# Swapping residues in a minibinder against a Cytophagales response regulatory domain-containing protein

Target sequence: MKILYIEDNNINRLVFETLLSPKAEVACAETGPIGLDLAMKECYEIVVIDLNLNDPEMDGFDVIRTLKDDKYDLRCSSKLYALTSYVGTEWEEKCLEAGFDGFFNKPLDPNKILENHQLND

Starting binder: GFEKLEQGMSFRGLFILAKAALLILIELRRQRAASSSEERRARLKRAERYFARLYTETADYANEEQRRAAQ

Predicted structure:
Amino acid sequence: MKILYIEDNNINRLVFETLLSPKAEVACAETGPIGLDLAMKECYEIVVIDLNLNDPEMDGFDVIRTLKDDKYDLRCSSKLYALTSYVGTEWEEKCLEAGFDGFFNKPLDPNKILENHQLND
Amino acid sequence: GFEKLEQGMSFRGLFILAKAALLILIELRRQRAASSSEERRARLKRAERYFARLYTETADYANEEQRRAAQ
Repeated sequence: MKILYIEDNNINRLVFETLLSPKAEVACAETGPIGLDLAMKECYEIVVIDLNLNDPEMDGFDVIRTLKDDKYDLRCSSKLYALTSYVGTEWEEKCLEAGFDGFFNKPLDPNKILENHQLND
Repeated sequence: GFEKLEQGMSFRGLFILAKAALLILIELRRQRAASSSEERRARLKRAERYFARLYTETADYANEEQRRAAQ
């Protein structure tokens, strides 16, 4: 199983890789554009997008919008998840409207990511 | 009960704990990279996951308290 994590903070990328690597091959991208490029080149069964990328040109919602664009031909049927430190009912609705398949709060629980992918609800 | 433990910890205390966990995680990765022992590398990987989880949990609490204090 291959997971792509789009996150601008190097510490957060290190922590994510450390937590997920026993059960998945993890690739990280420090920017939205790098993440989009990786997603076009390889099959990632799961893509996790940090909503706050600290990039005024391309935030997490811009990334999901681009991935859902008909011009993007993903290599496989990817599950697209948001990861954020803040979640209210309003943010849940925004994520669903943007086309995320789900969202996760920090702190990261690797079992929730892997179980949601396999269980389909 | 101690259901308000995170409310009882100061922002400084959570921040200190998060930084300590991160520094330990980084050092454990350095030790694993230098080790030729498969058994020792496996133990180090388990320790890395423990401190990565500790960092994630305490950093989230510290960040939330910092945002509240900035209000």

All structures and effects below were predicted by computer rather than measured.

## Candidate 1: A52I, Y55L and R67N

A52I, Y55L and R67N, all in the binder's helix 3, were together predicted to diminish binding. Neither the starting design nor this candidate could be placed reliably on the target, so contacts offered no explanation. The starting design remained the current lead.

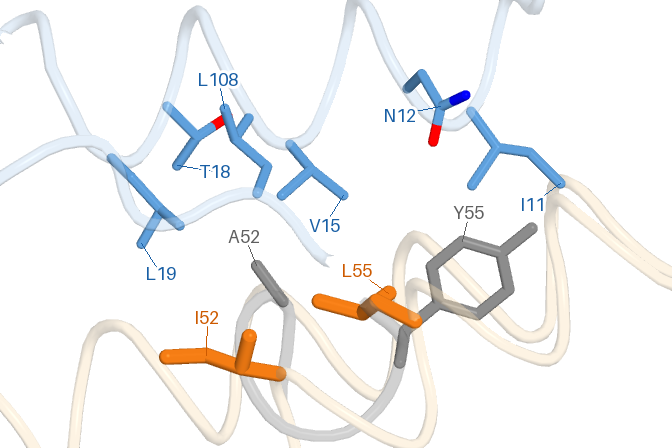
Y55L and A52I near target I11, V15, T18 and L19, with old side chains in gray, new ones in orange and target residues in blue. In every panel, a dashed line is a polar contact in that particular model; the text counts only contacts that most of the models share.

## Candidate 2: L22V and E57Y

Pairing L22V in helix 2 with E57Y in helix 3 left predicted binding about the same. Some contacts did emerge: V22 rested against target I11, and Y57 grazed target P107. They brought no clear advantage, and neither swap was kept.

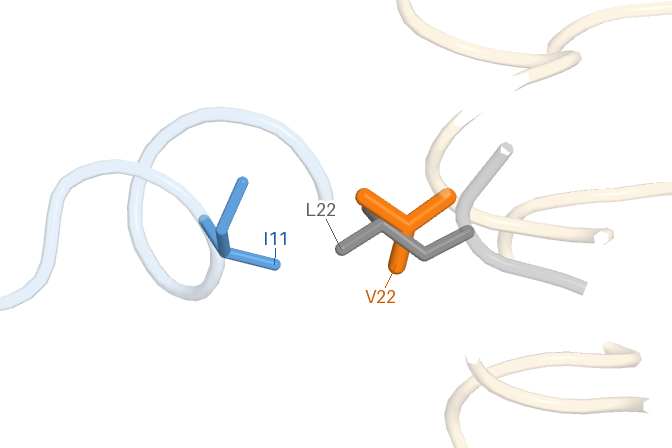
L22V beside target I11.

## Candidate 3: R53L and D60A

Binding was predicted to diminish with R53L and D60A. Both replaced charged helix 3 residues with nonpolar ones, but the binder's placement stayed uncertain and the cause could not be traced. The pair was dropped.

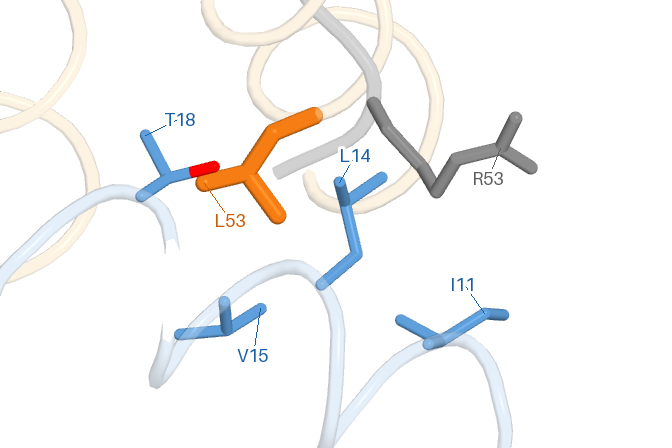
R53L near target I11, L14, V15 and T18, with the old binder overlaid on the new pose.

## Candidate 4: Y55F and E57L

The helix 3 swaps Y55F and E57L were predicted to diminish binding. One removed a hydroxyl and the other a negative charge, again without producing a dependable binding mode to interpret. The starting design stayed in front.

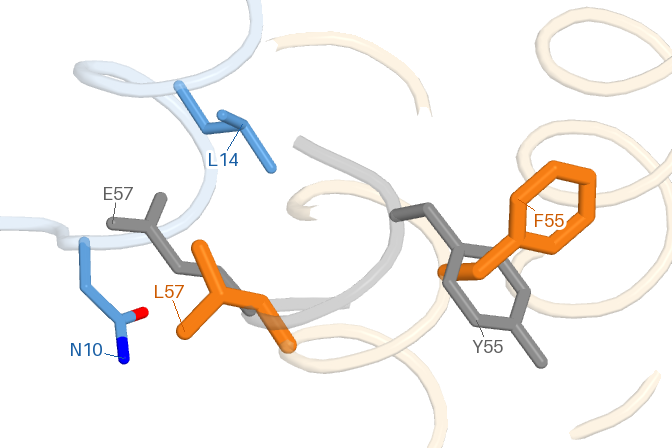
Y55F and E57L with target N10 and L14, the old binder superimposed on the new pose.

## Candidate 5: L44Y and D60I

L44Y and D60I, both in helix 3, were predicted to boost binding greatly. The binder now settled into a defined position, with I60 against P107 and L108 in a target loop, while Y44 made no consistent contact.

A branched hydrocarbon suits proline and leucine better than aspartate, whose charge is costly to bury. D60I was therefore the likelier contributor, although an indirect effect of Y44 could not be excluded. The earlier D60A had also removed the charge, but it offered less packing surface and came with a different partner. This candidate became the current lead.

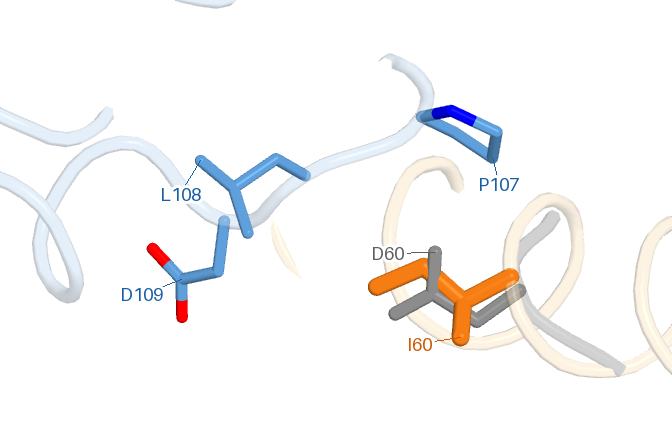
D60I beside target P107, L108 and D109, with the old binder overlaid on the new pose.

## Candidate 6: N63H

N63H made no appreciable difference to predicted binding. Asparagine and histidine both lay against target P107 from this spot in helix 3, suggesting that either moderately sized polar group could cover the proline. N63 was retained.

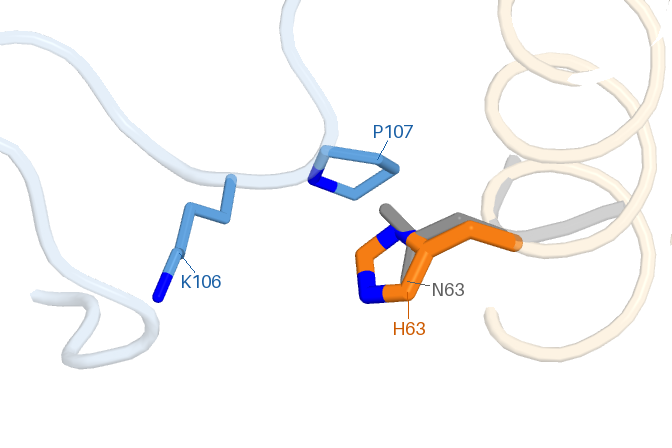
N63H next to target K106 and P107.

## Candidate 7: A20K

A large loss of binding was predicted for A20K in helix 2. A20 had no regular contact with the target, yet with lysine there the binder lost its defined placement. Direct contacts did not explain this, though a long, charged side chain might have disturbed the packing of the binder's own helices. Alanine stayed.

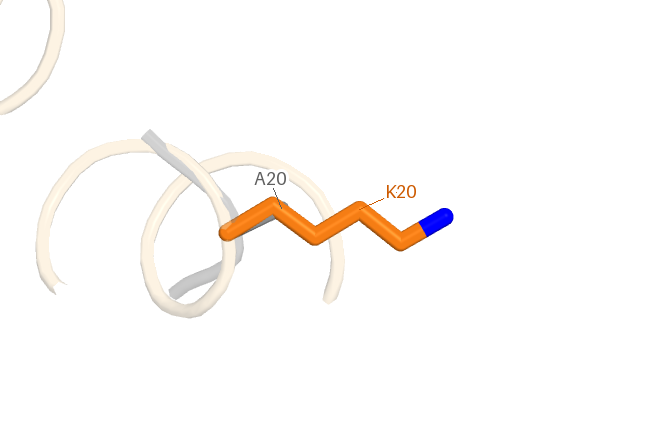
A20K, with the variant overlaid on the earlier pose and no target residue near enough to be drawn.

## Candidate 8: T56V

On its own, T56V was predicted to boost binding. Both residues sat against target L19 and D109 from helix 3, so the partners did not change. Valine has nearly the shape of threonine, with a methyl in place of the hydroxyl, and the gain plausibly came from presenting a fully nonpolar surface to L19. V56 joined the current lead.

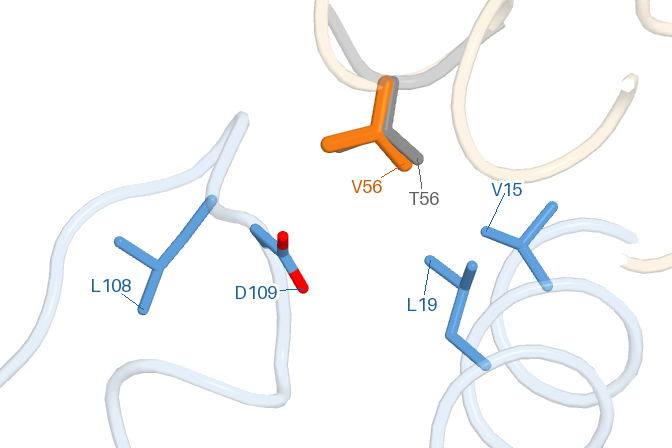
T56V among target V15, L19, L108 and D109.

## Candidate 9: R49V, A52R and N63A

Combining R49V, A52R and N63A was predicted to diminish binding sharply. In the current lead, these helix 3 residues had all touched the target: R49 at P22, A52 at T18 and L19, and N63 at P107. After the swaps, no reliable placement remained.

Arginine may have been too large for a spot where alanine fitted close to the target helix. The other two swaps shortened contacting side chains, however, so the loss could not be assigned to one change. All three were discarded.

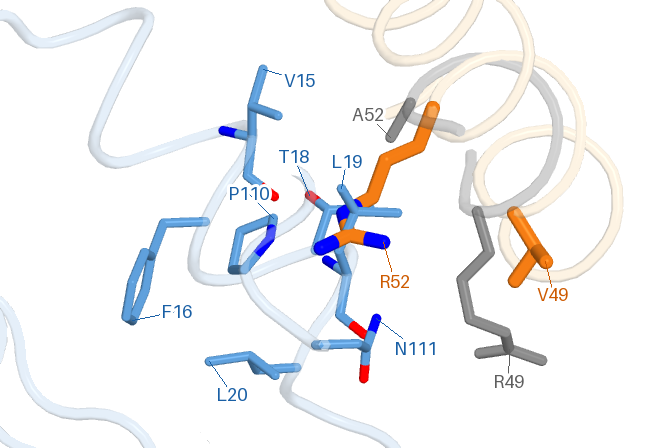
A52R and R49V near target V15, T18 and L19, with the variant overlaid on the earlier pose.

## Candidate 10: L25V, R49E and N63Y

Predicted binding fell steeply with L25V in helix 2 plus R49E and N63Y in helix 3. L25 had packed against target L14, whereas the shorter valine only brushed L14 and T18. E49 still met target P22 and Y63 still met target P107, but binder A59 lost P107 and binder I60 lost L108.

The binder seemed to have loosened against both the target helix and the loop. Shorter reach, charge reversal and added bulk were all possible causes, and the current lead was unchanged.

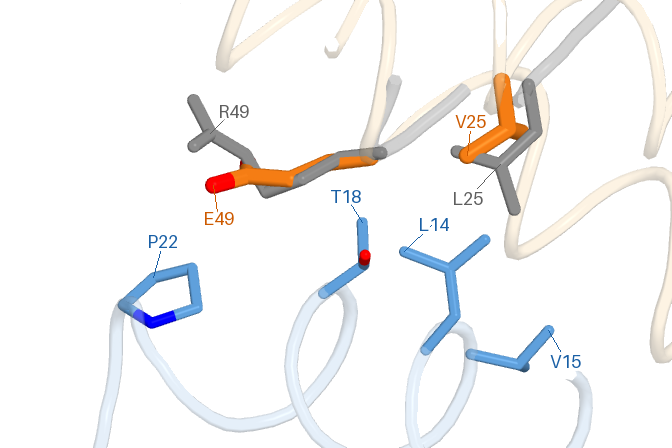
R49E and L25V with target L14, V15, T18 and P22.

## Candidate 11: R49S

The single swap R49S was predicted to diminish binding. Arginine had reached target P22, while serine made only glancing contact with target T18 and L19. Farther along helix 3, A59 lost target P107, and I60 traded target L108 for D109, a poorer match for a hydrocarbon.

Arginine's long stem may have helped hold the helix in position in a way that serine could not. R49 was kept.

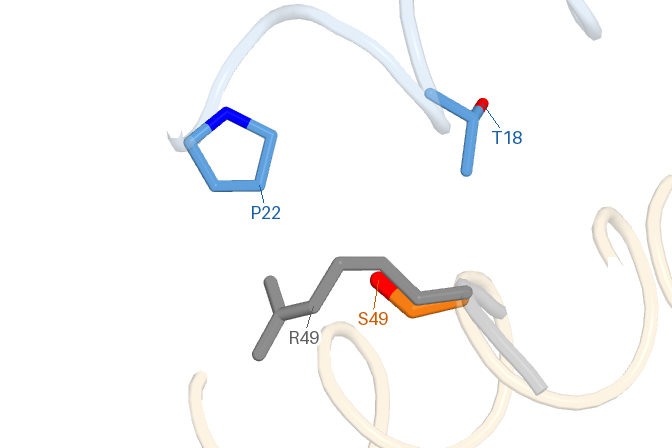
R49S near target T18 and P22.

## Candidate 12: R53Q and V56I

Together, R53Q and V56I were predicted to boost binding. R53 had formed a salt bridge with target D109; Q53 hydrogen-bonded to that aspartate and also leaned on target L19. One helical turn away, I56 kept valine's contacts with L19 and D109 and extended to target L108.

Both swaps added packing against leucine, which may have outweighed the loss of the charge pair. Their separate shares were unknown, and both entered the current lead.

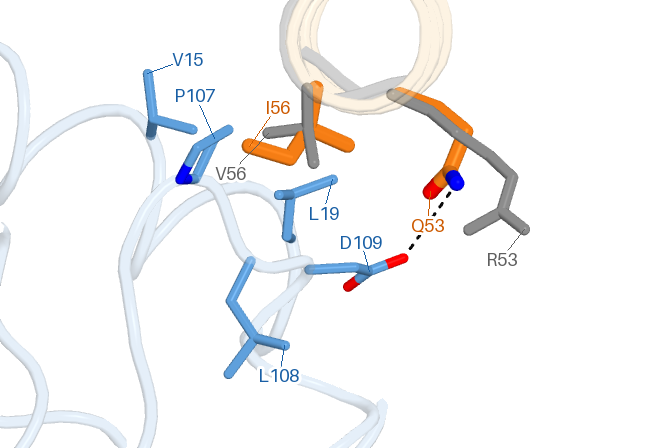
V56I and R53Q with target L19, L108 and D109.

## Candidate 13: L25K

L25K was predicted to diminish binding drastically. Leucine had given helix 2 a hydrophobic contact with target L14, and with lysine the binder no longer had a dependable position. Lysine has ample length, so its charged tip and unbranched shape were the likelier problems on this nonpolar patch. L25 remained.

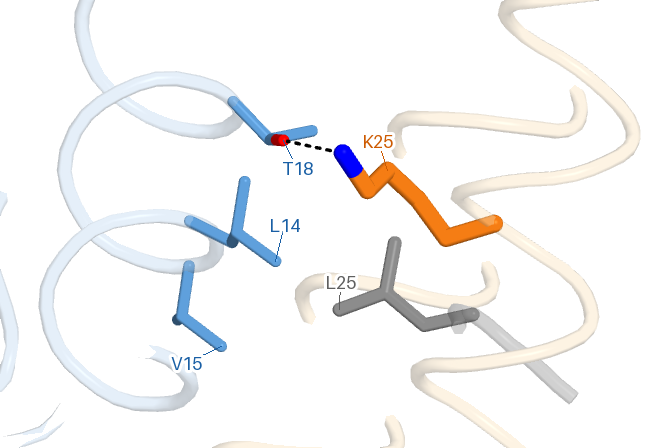
L25K by target L14, V15 and T18.

## Candidate 14: R49I and I56V

Predicted binding held roughly steady with R49I and I56V in helix 3. Isoleucine preserved arginine's contact with target P22, suggesting that position 49 needed enough bulk more than a positive charge. Valine at 56 kept target L19 and D109 but gave up L108.

Either both changes mattered little or one offset the other. The current lead kept R49 and I56.

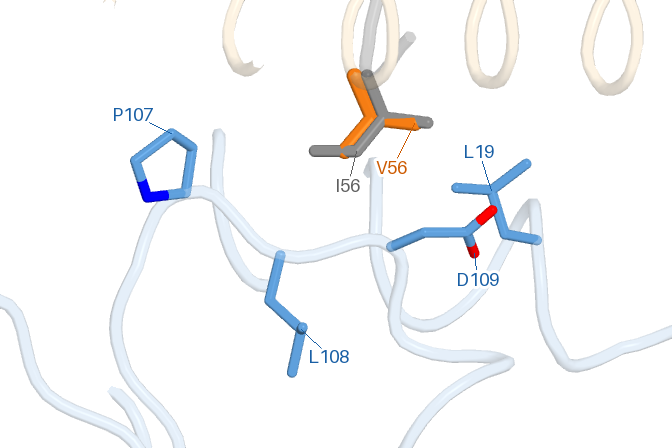
I56V with target L19, P107, L108 and D109.

## Candidate 15: L25F and R29L

For L25F and R29L in helix 2, the prediction was greatly diminished binding. R29 had packed against target L14, formed a salt bridge with E17 and hydrogen-bonded to T18. Leucine could supply neither polar interaction, and neither L29 nor F25 stayed in consistent touch with the target.

Binder L23 instead met target I11, and binder I26 met L14, as though the helix had turned or slid. The missing arginine, the bulkier ring or both could have been responsible. Neither swap was adopted.

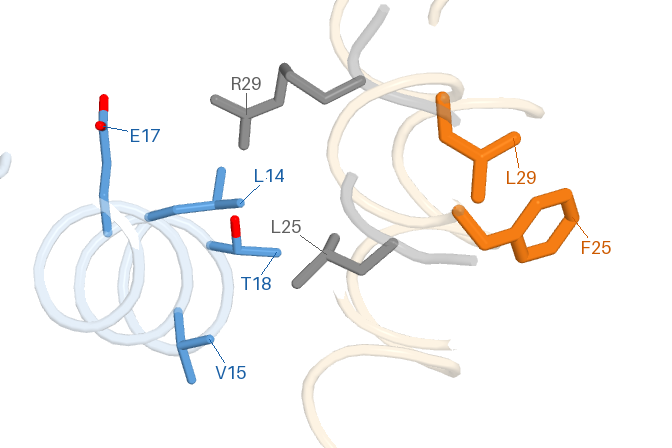
R29L and L25F alongside target L14, V15, E17 and T18.

## Candidate 16: L22A, E57N and A59M

L22A in helix 2, with E57N and A59M in helix 3, was predicted to boost binding. A22 still touched target I11 despite its smaller size, and M59 offered a longer nonpolar side chain to target P107, which alanine had also contacted. E57 had made no lasting contact, whereas neutral N57 just reached target D109.

Elsewhere, binder L25 gained target V15 and binder Y55 gained target I11, while R49 left target P22. Trimming position 22 may have let the helices sit closer, and removing E57's charge may have eased repulsion from D109, but no swap was tested alone. All three were kept.

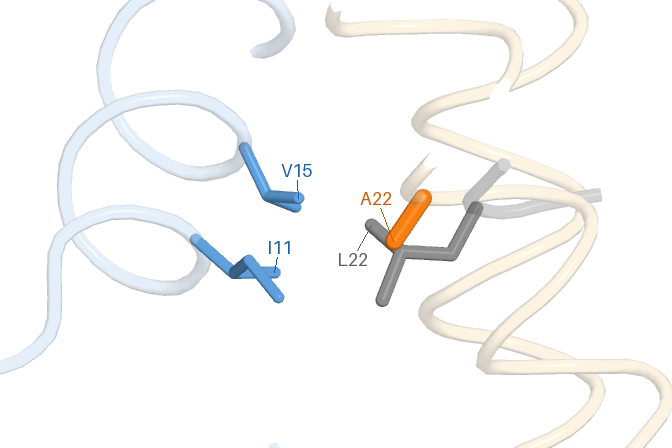
L22A beside target I11 and V15.

## The final design

Candidate 16 was the best overall, with a confidently modelled interface and far stronger predicted binding than the start. It carried L22A, L44Y, R53Q, T56I, E57N, A59M and D60I.

Final sequence: GFEKLEQGMSFRGLFILAKAAALILIELRRQRAASSSEERRARYKRAERYFAQLYINTMIYANEEQRRAAQ

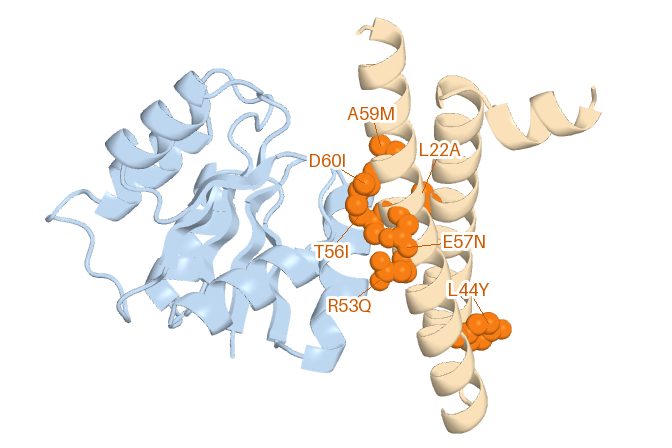
The whole final complex, with the target in pale blue, the binder in pale orange and side chains that differ from the start as orange spheres.

## What this target wanted from a binder

The predictions favored nonpolar coverage of two neighboring target surfaces. On the helical face formed by target I11, L14, V15, T18 and L19, the binder used small alanines at 22 and 52, leucine at 25 and tyrosine at 55. At the target's P107–D109 loop, it used M59 and I60, with asparagine or histidine acceptable at 63. Position 56 spanned the two surfaces and favored a branched hydrophobic residue, valine or isoleucine.

Polar contacts complemented that packing: binder R29 engaged target E17 and T18, and binder Q53 hydrogen-bonded to target D109. Position 49 appeared to need some bulk, although its contact with target P22 was absent from the final design.

The clearest things to avoid, on these predictions, were lysine at binder positions 20 and 25 and serine at 49. Valine or phenylalanine at 25, arginine at 52 and leucine at 29 also looked risky, but each was tested only alongside other swaps.